# Fitting a minibinder to an HD-GYP domain protein

A tyrosine projected from one helix of the target, an HD-GYP domain-containing protein from Bacillota, offering a ring to pack against and a hydroxyl for hydrogen bonding. Nearby lay nonpolar and charged patches, which a 63-residue minibinder approached mainly with its first and third helices.

Target sequence: MRREELYTAALLHDIGKIKLEQGLLSKSGPLTPDEWLAIRRHPPLGVAIVRQMDPETPAGIIGSILYHHERWDGKGYFGLAGADIPVGARVLAVADALDAMISNRPYRPRLSWEEALAEIERNAGTQFDPDLAAGAARYLHNIVETRFRTAASCL

Starting binder: SILYKALFIYALLPGYDDEEIIELAKEAYAEAETEEEKEDIMLMYESQVEQHEKRKAAKKKNQ

Folding the sequences together gives this model.
Amino acid sequence: MRREELYTAALLHDIGKIKLEQGLLSKSGPLTPDEWLAIRRHPPLGVAIVRQMDPETPAGIIGSILYHHERWDGKGYFGLAGADIPVGARVLAVADALDAMISNRPYRPRLSWEEALAEIERNAGTQFDPDLAAGAARYLHNIVETRFRTAASCL
Amino acid sequence: SILYKALFIYALLPGYDDEEIIELAKEAYAEAETEEEKEDIMLMYESQVEQHEKRKAAKKKNQ
Repeated sequence: MRREELYTAALLHDIGKIKLEQGLLSKSGPLTPDEWLAIRRHPPLGVAIVRQMDPETPAGIIGSILYHHERWDGKGYFGLAGADIPVGARVLAVADALDAMISNRPYRPRLSWEEALAEIERNAGTQFDPDLAAGAARYLHNIVETRFRTAASCL
Repeated sequence: SILYKALFIYALLPGYDDEEIIELAKEAYAEAETEEEKEDIMLMYESQVEQHEKRKAAKKKNQ
């Protein structure tokens, strides 16, 4: 997969959310099963939007958008597992999870870098491609170590 | 945003040149909307630069 294709897929991965009810995206509290089914439509809705804008959109971009909620263990939205998941979708799965953990949300404050690292490590080989998760964990461990040294210096 | 994080994870794949990904960190920083996001980008950028310098030093030593 080309870097430019991943860049485009990352920008557009959630574009299908514009087709969902706005109250659904901002709801506090638990979602009903029907509301969860509605949210699960954003990957194929996003593909439809992208294809309508450019019918010749590369298959790598389409596959990344469509499958970005697939899990390495096959328990995702479409049931693809392991290497059957396009590489761009496997990258976005880790990136989306990291972004969700370290960003403030309307219903939850951001997690610490330590908490994000632990979550990625815990889900290596289940939610995430184990090689991508291990690599990401290595860089996050470096971030956590650097922040610890900085905090200790301020004491 | 997810964008720099996607490129950060993408740079973990074999055969990719992380120097271009590091330069994209400057663009992500300029586009960041909050100081918290800017700090996150800087932490990720500093980690990437450290790993890049280690690879570069190891390659030079082996030549």

Structures and outcomes were computed, not measured, with each change judged by how a model rated the predicted interface. All substitutions were in the binder, and each variant was compared with the reference, the best design up to that point.

## Helix 3 beside the tyrosine

Glutamine 48 to methionine was favored by the calculation and entered the reference. Both side chains packed on target Tyr139, but nonpolar methionine probably made a better partner for the ring than an amide did.

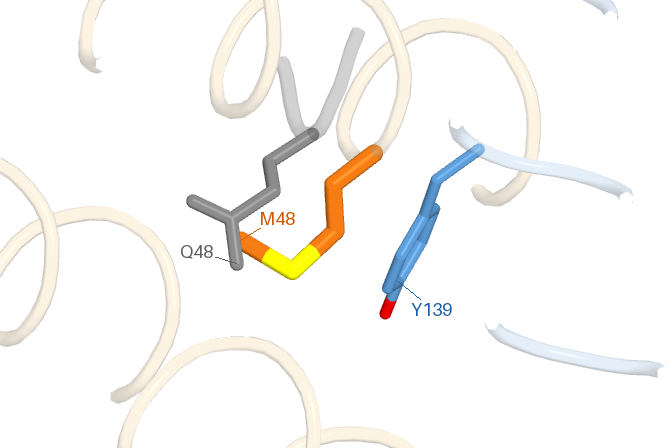
Glutamine 48 to methionine beside Tyr139, with the old side chain gray, the new one orange and target residues blue. Dashes in these pictures mark polar contacts in a single prediction; the text counts only contacts that most of the models share.

## The face of helix 1

Leucine 12 to isoleucine, together with leucine 43 to tryptophan, underperformed badly in silico. Binder Leu12 had rested on target Leu132, Gly135 and Tyr139, and Leu43 on target Trp113, Ile143 and Arg147. No reliable binding arrangement emerged, and the blame could not be divided between altered branching and added bulk.

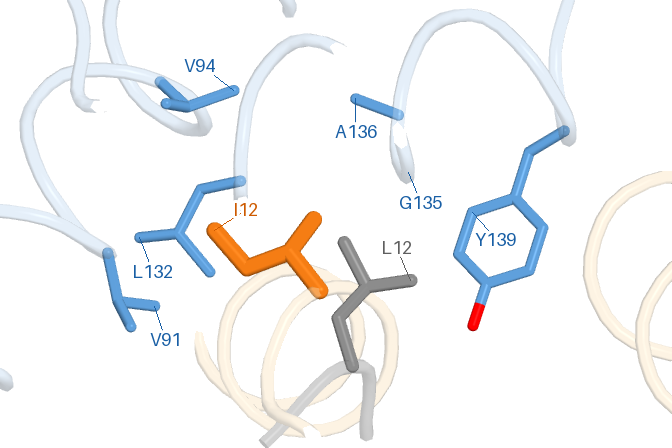
Leucine 12 to isoleucine, overlaid on the earlier pose, near target Val94, Leu132 and Tyr139.

Leucine 12 to aspartate was predicted to be harmful. Aspartate formed a salt bridge with target Arg138 but lost Leu132, suggesting that an ion pair did not repay the loss of nonpolar packing.

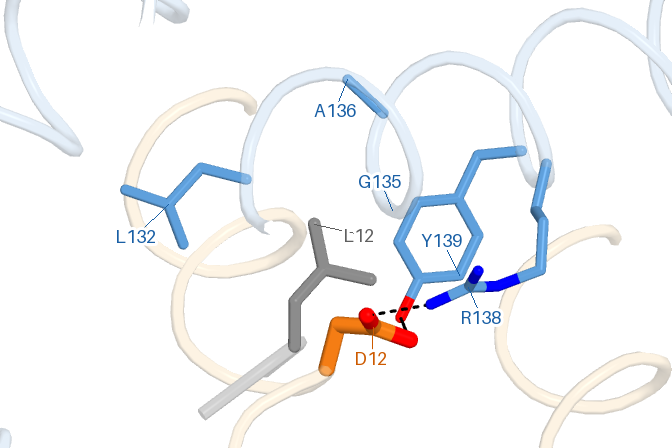
Leucine 12 to aspartate near target Leu132, Arg138 and Tyr139.

With lysine 5 to arginine, predicted affinity was far lower. Lysine had lain against target Ala95, Leu98 and Ile102 while pairing with Asp99. The variant could not be placed reliably despite keeping the charge, perhaps because arginine's broad tip fitted poorly.

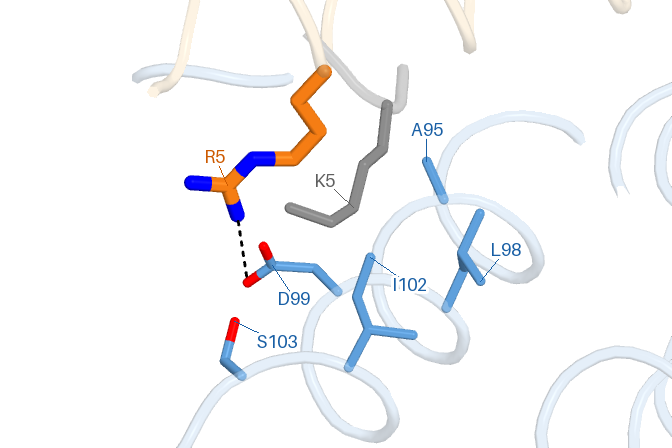
Lysine 5 to arginine near target Ala95, Leu98, Asp99 and Ile102.

## Contacts along both helices

Alanine 6 to lysine plus glutamine 51 to glutamate outperformed the reference in silico, and both were kept. The binder shifted, and Lys6 reached target Tyr7, whereas alanine had only grazed the surface. Glu51 retained glutamine's packing on target Arg138 and Tyr139, adding a salt bridge to Arg138 and a hydrogen bond to Asn142. Either substitution could have helped.

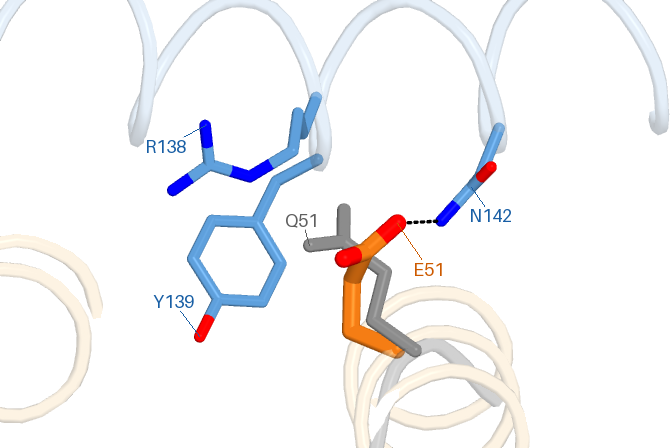
Glutamine 51 to glutamate beside target Arg138, Tyr139 and Asn142.

Leucine 12 to alanine with isoleucine 21 to phenylalanine was disfavored by the calculation. Binder Leu12, by then seated on target Val91, Val94 and Ala136, gave way to a methyl group that hardly reached them. Phe21 gained target Tyr139, where isoleucine had lacked a stable partner, but this may not have offset the lost packing.

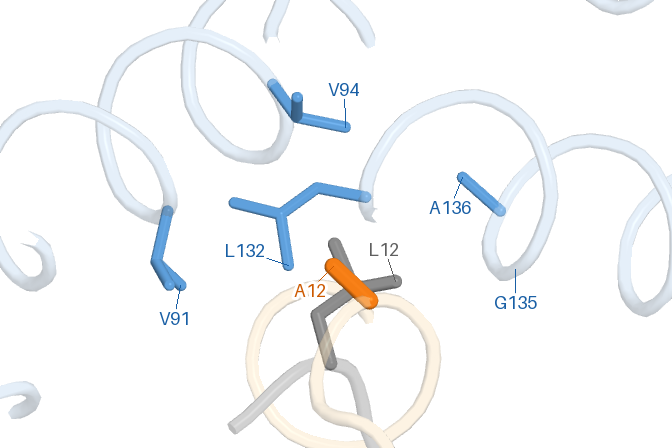
Leucine 12 to alanine near target Val91, Val94 and Ala136.

Serine 1 to asparagine and glutamate 51 to valine together lowered predicted affinity. Position 1 kept its backbone hydrogen bond to target Asp99 but lost the one to Ser103. Valine, short and nonpolar, held target Tyr139 but neither Arg138 nor Asn142. Either loss might have mattered.

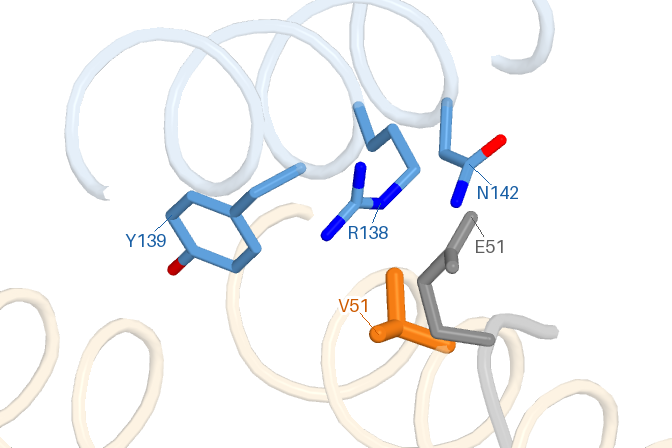
Glutamate 51 to valine beside target Arg138, Tyr139 and Asn142.

Glutamate 51 to aspartate underperformed in silico. One methylene shorter, it kept none of glutamate's contacts consistently, so reach seemed to matter as well as charge.

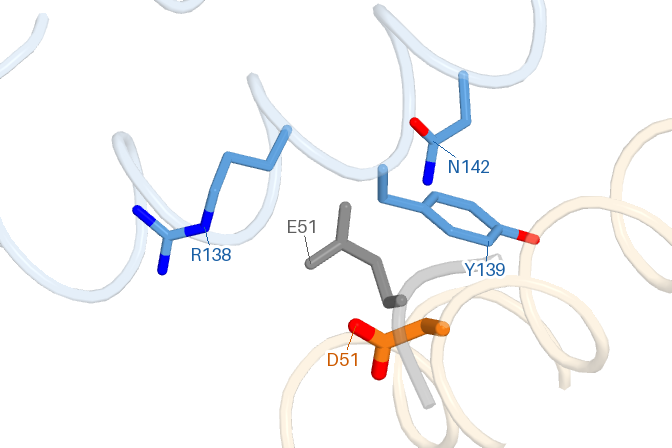
Glutamate 51 to aspartate beside target Arg138, Tyr139 and Asn142.

The calculation strongly disfavored serine 47 to tyrosine. Serine had hydrogen-bonded to target Asn142 and the backbone of Tyr139. The new ring packed on both residues but made neither bond, and was probably too large for so close an approach.

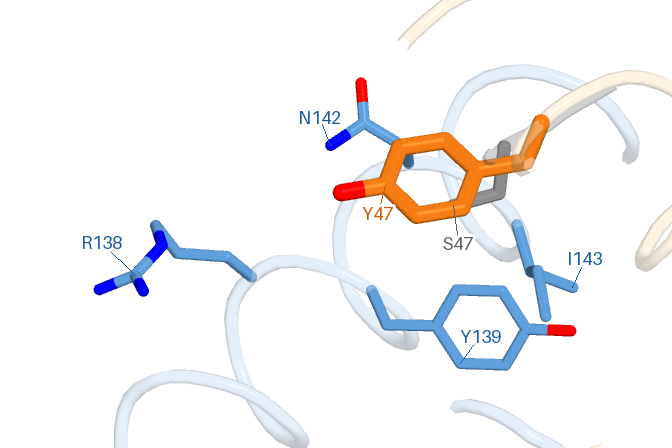
Serine 47 to tyrosine among target Tyr139, Asn142 and Ile143.

Tyrosine 4 to leucine was predicted to be helpful and joined the reference. Tyrosine had packed on target Ile102, while leucine only brushed Asp99, Ile102 and Trp113. Binder Lys5 gained packing on target Ala95, but the contacts offered no clear explanation.

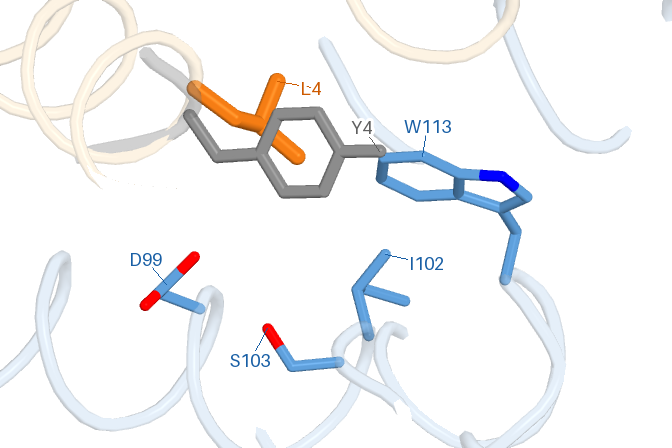
Tyrosine 4 to leucine near target Asp99, Ile102 and Trp113.

Glutamate 51 to arginine left predicted affinity much lower. In this reference, glutamate packed on target Arg138 and Tyr139 and hydrogen-bonded to Asn142, though without the earlier salt bridge. Arginine scarcely met the site, plausibly repelled by Arg138.

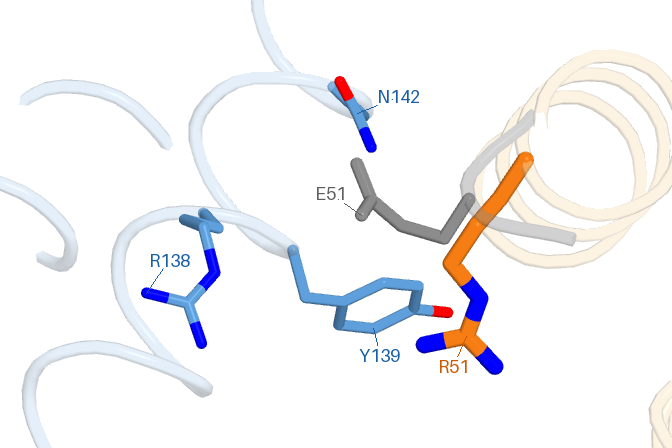
Glutamate 51 to arginine beside target Arg138, Tyr139 and Asn142.

Changing lysine 6 to alanine, its starting identity, was disfavored by the calculation. Packing on target Tyr7 gave way to glancing contacts around Val91 and Leu92. This suggested that lysine's long side chain made a contribution of its own.

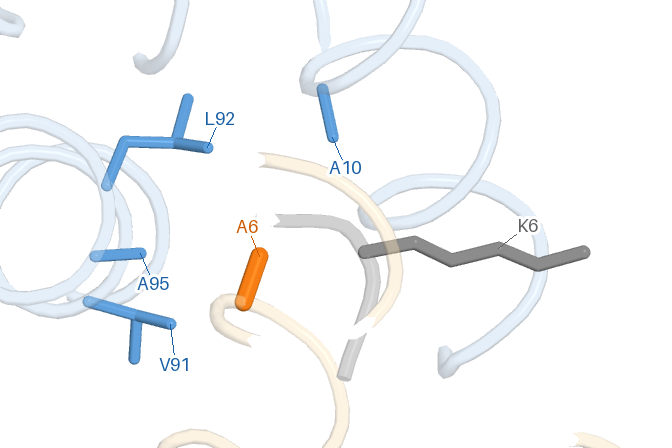
Lysine 6 to alanine near target Ala10, Val91, Leu92 and Ala95, with the old binder overlaid on the new pose.

Glutamate 51 to tyrosine combined with lysine 54 to proline was predicted to be very harmful. Tyr51 still packed on target Arg138 and Tyr139 and hydrogen-bonded to Arg138, but both positions lost their bonds to Asn142. Proline may also have disrupted helix 3, so the causes could not be separated.

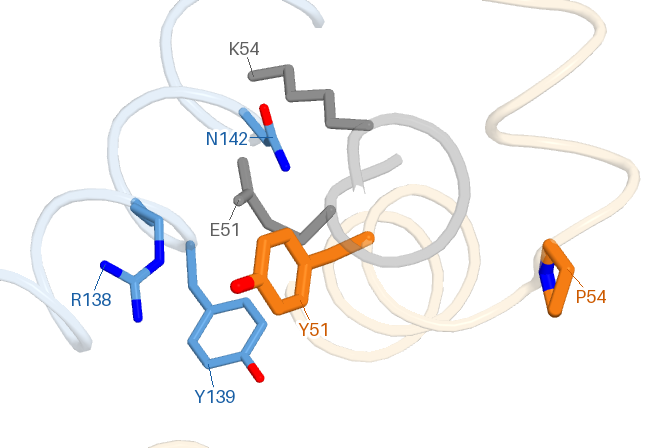
Glutamate 51 to tyrosine and lysine 54 to proline near target Arg138, Tyr139 and Asn142.

## The margins of the tyrosine patch

Methionine 44 to valine was predicted to be harmless, with no clear gain, so methionine stayed. Valine gave up packing on target Tyr139 and only skimmed Trp113 and Ile143. That packing appeared dispensable, perhaps because other binder residues also covered the ring.

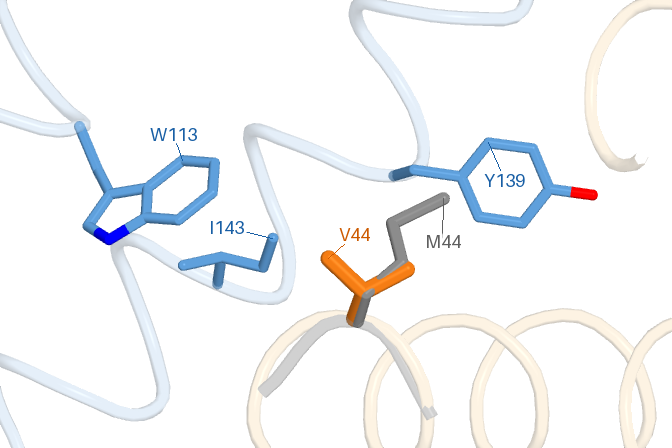
Methionine 44 to valine near target Trp113, Tyr139 and Ile143.

Aspartate 18 to isoleucine left predicted affinity essentially unchanged and was not kept. This helix 2 position went from grazing target Tyr139 to having no consistent partner, so there was probably little at stake.

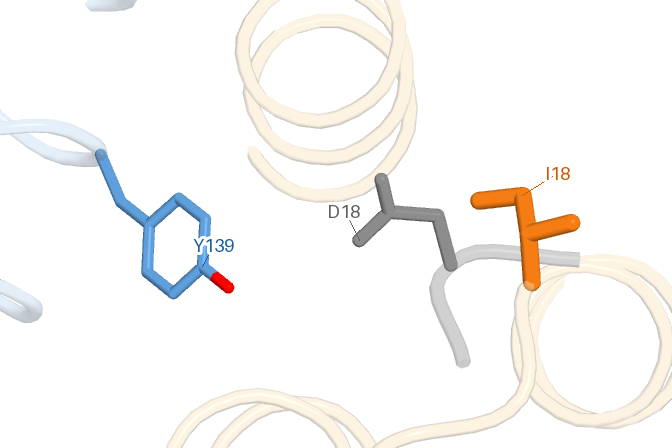
Aspartate 18 to isoleucine near target Tyr139.

## Helix 1 against the patch around target Ala95

Lysine 5 to arginine paired with leucine 12 to lysine fell far short of the reference in silico. Binder Lys5 had formed a salt bridge with target Asp96, and binder Leu12 had packed on target Val94, Gly135 and Ala136. The model found no dependable complex. Arginine alone had been damaging earlier, so the cost of lysine on the nonpolar patch remained unknown.

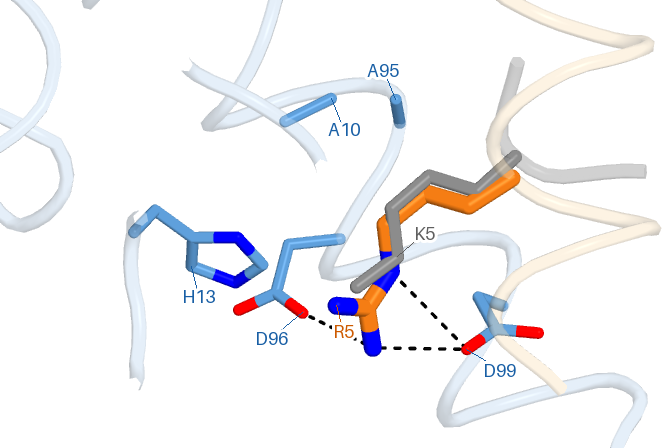
Lysine 5 to arginine near target His13, Ala95, Asp96 and Asp99.

For isoleucine 9 to phenylalanine with lysine 54 to arginine, predicted affinity was higher, and both were carried forward. Phe9 kept isoleucine's packing on target Val91 and Leu92, trading target Leu6 and Ala95 for target Leu11 and Leu12. Arg54 lost lysine's hydrogen bond to target Asn142. A better-filled hydrophobic patch was a plausible explanation, though neither substitution was tested alone.

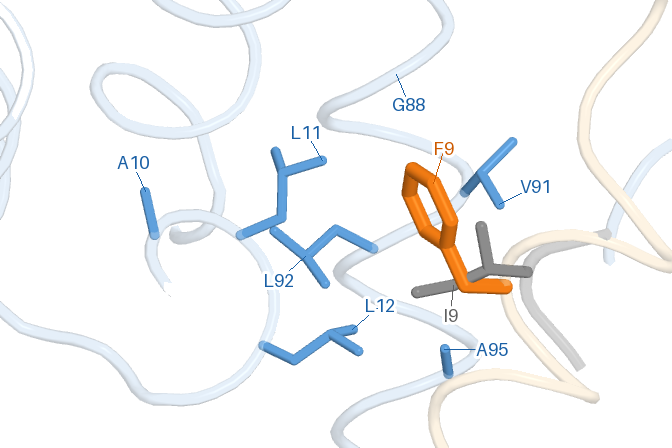
Isoleucine 9 to phenylalanine among target Leu11, Leu12, Val91 and Leu92.

## The interface as a whole

That variant was the best overall and far outperformed the start in silico, with a confidently modelled interface. It carried Leu4, Lys6, Phe9, Met48, Glu51 and Arg54.

Final binder: SILLKKLFFYALLPGYDDEEIIELAKEAYAEAETEEEKEDIMLMYESMVEEHERRKAAKKKNQ

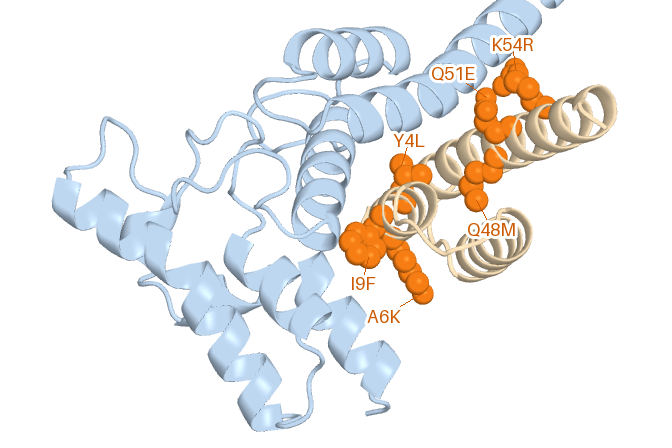
The final complex, with the target pale blue, the binder pale orange and side chains differing from the start as orange spheres.

On helix 1, the predictions favored nonpolar side chains over the target's hydrophobic surface: leucine at position 12 against Val91, Val94 and Ala136, and, more tentatively, phenylalanine at 9 against Val91 and Leu92. They also preferred lysine at 5 beside target Asp96 and Asp99, lysine over alanine at 6, and leucine over tyrosine at 4.

On helix 3, they favored surrounding target Tyr139 with a small hydrogen-bonding serine at 47, a nonpolar methionine at 48 and a glutamate at 51 long enough to reach target Arg138 and Asn142. Binder Glu36 and Asp40 paired with target Arg110, and Leu43 packed on target Trp113, but none was tested alone. Positions 18 and 44 each tolerated the substitution tried.

The predictions argued against arginine at 5, a short or charged residue at 12, a bulky ring at 47, and a shortened or positively charged side chain at 51.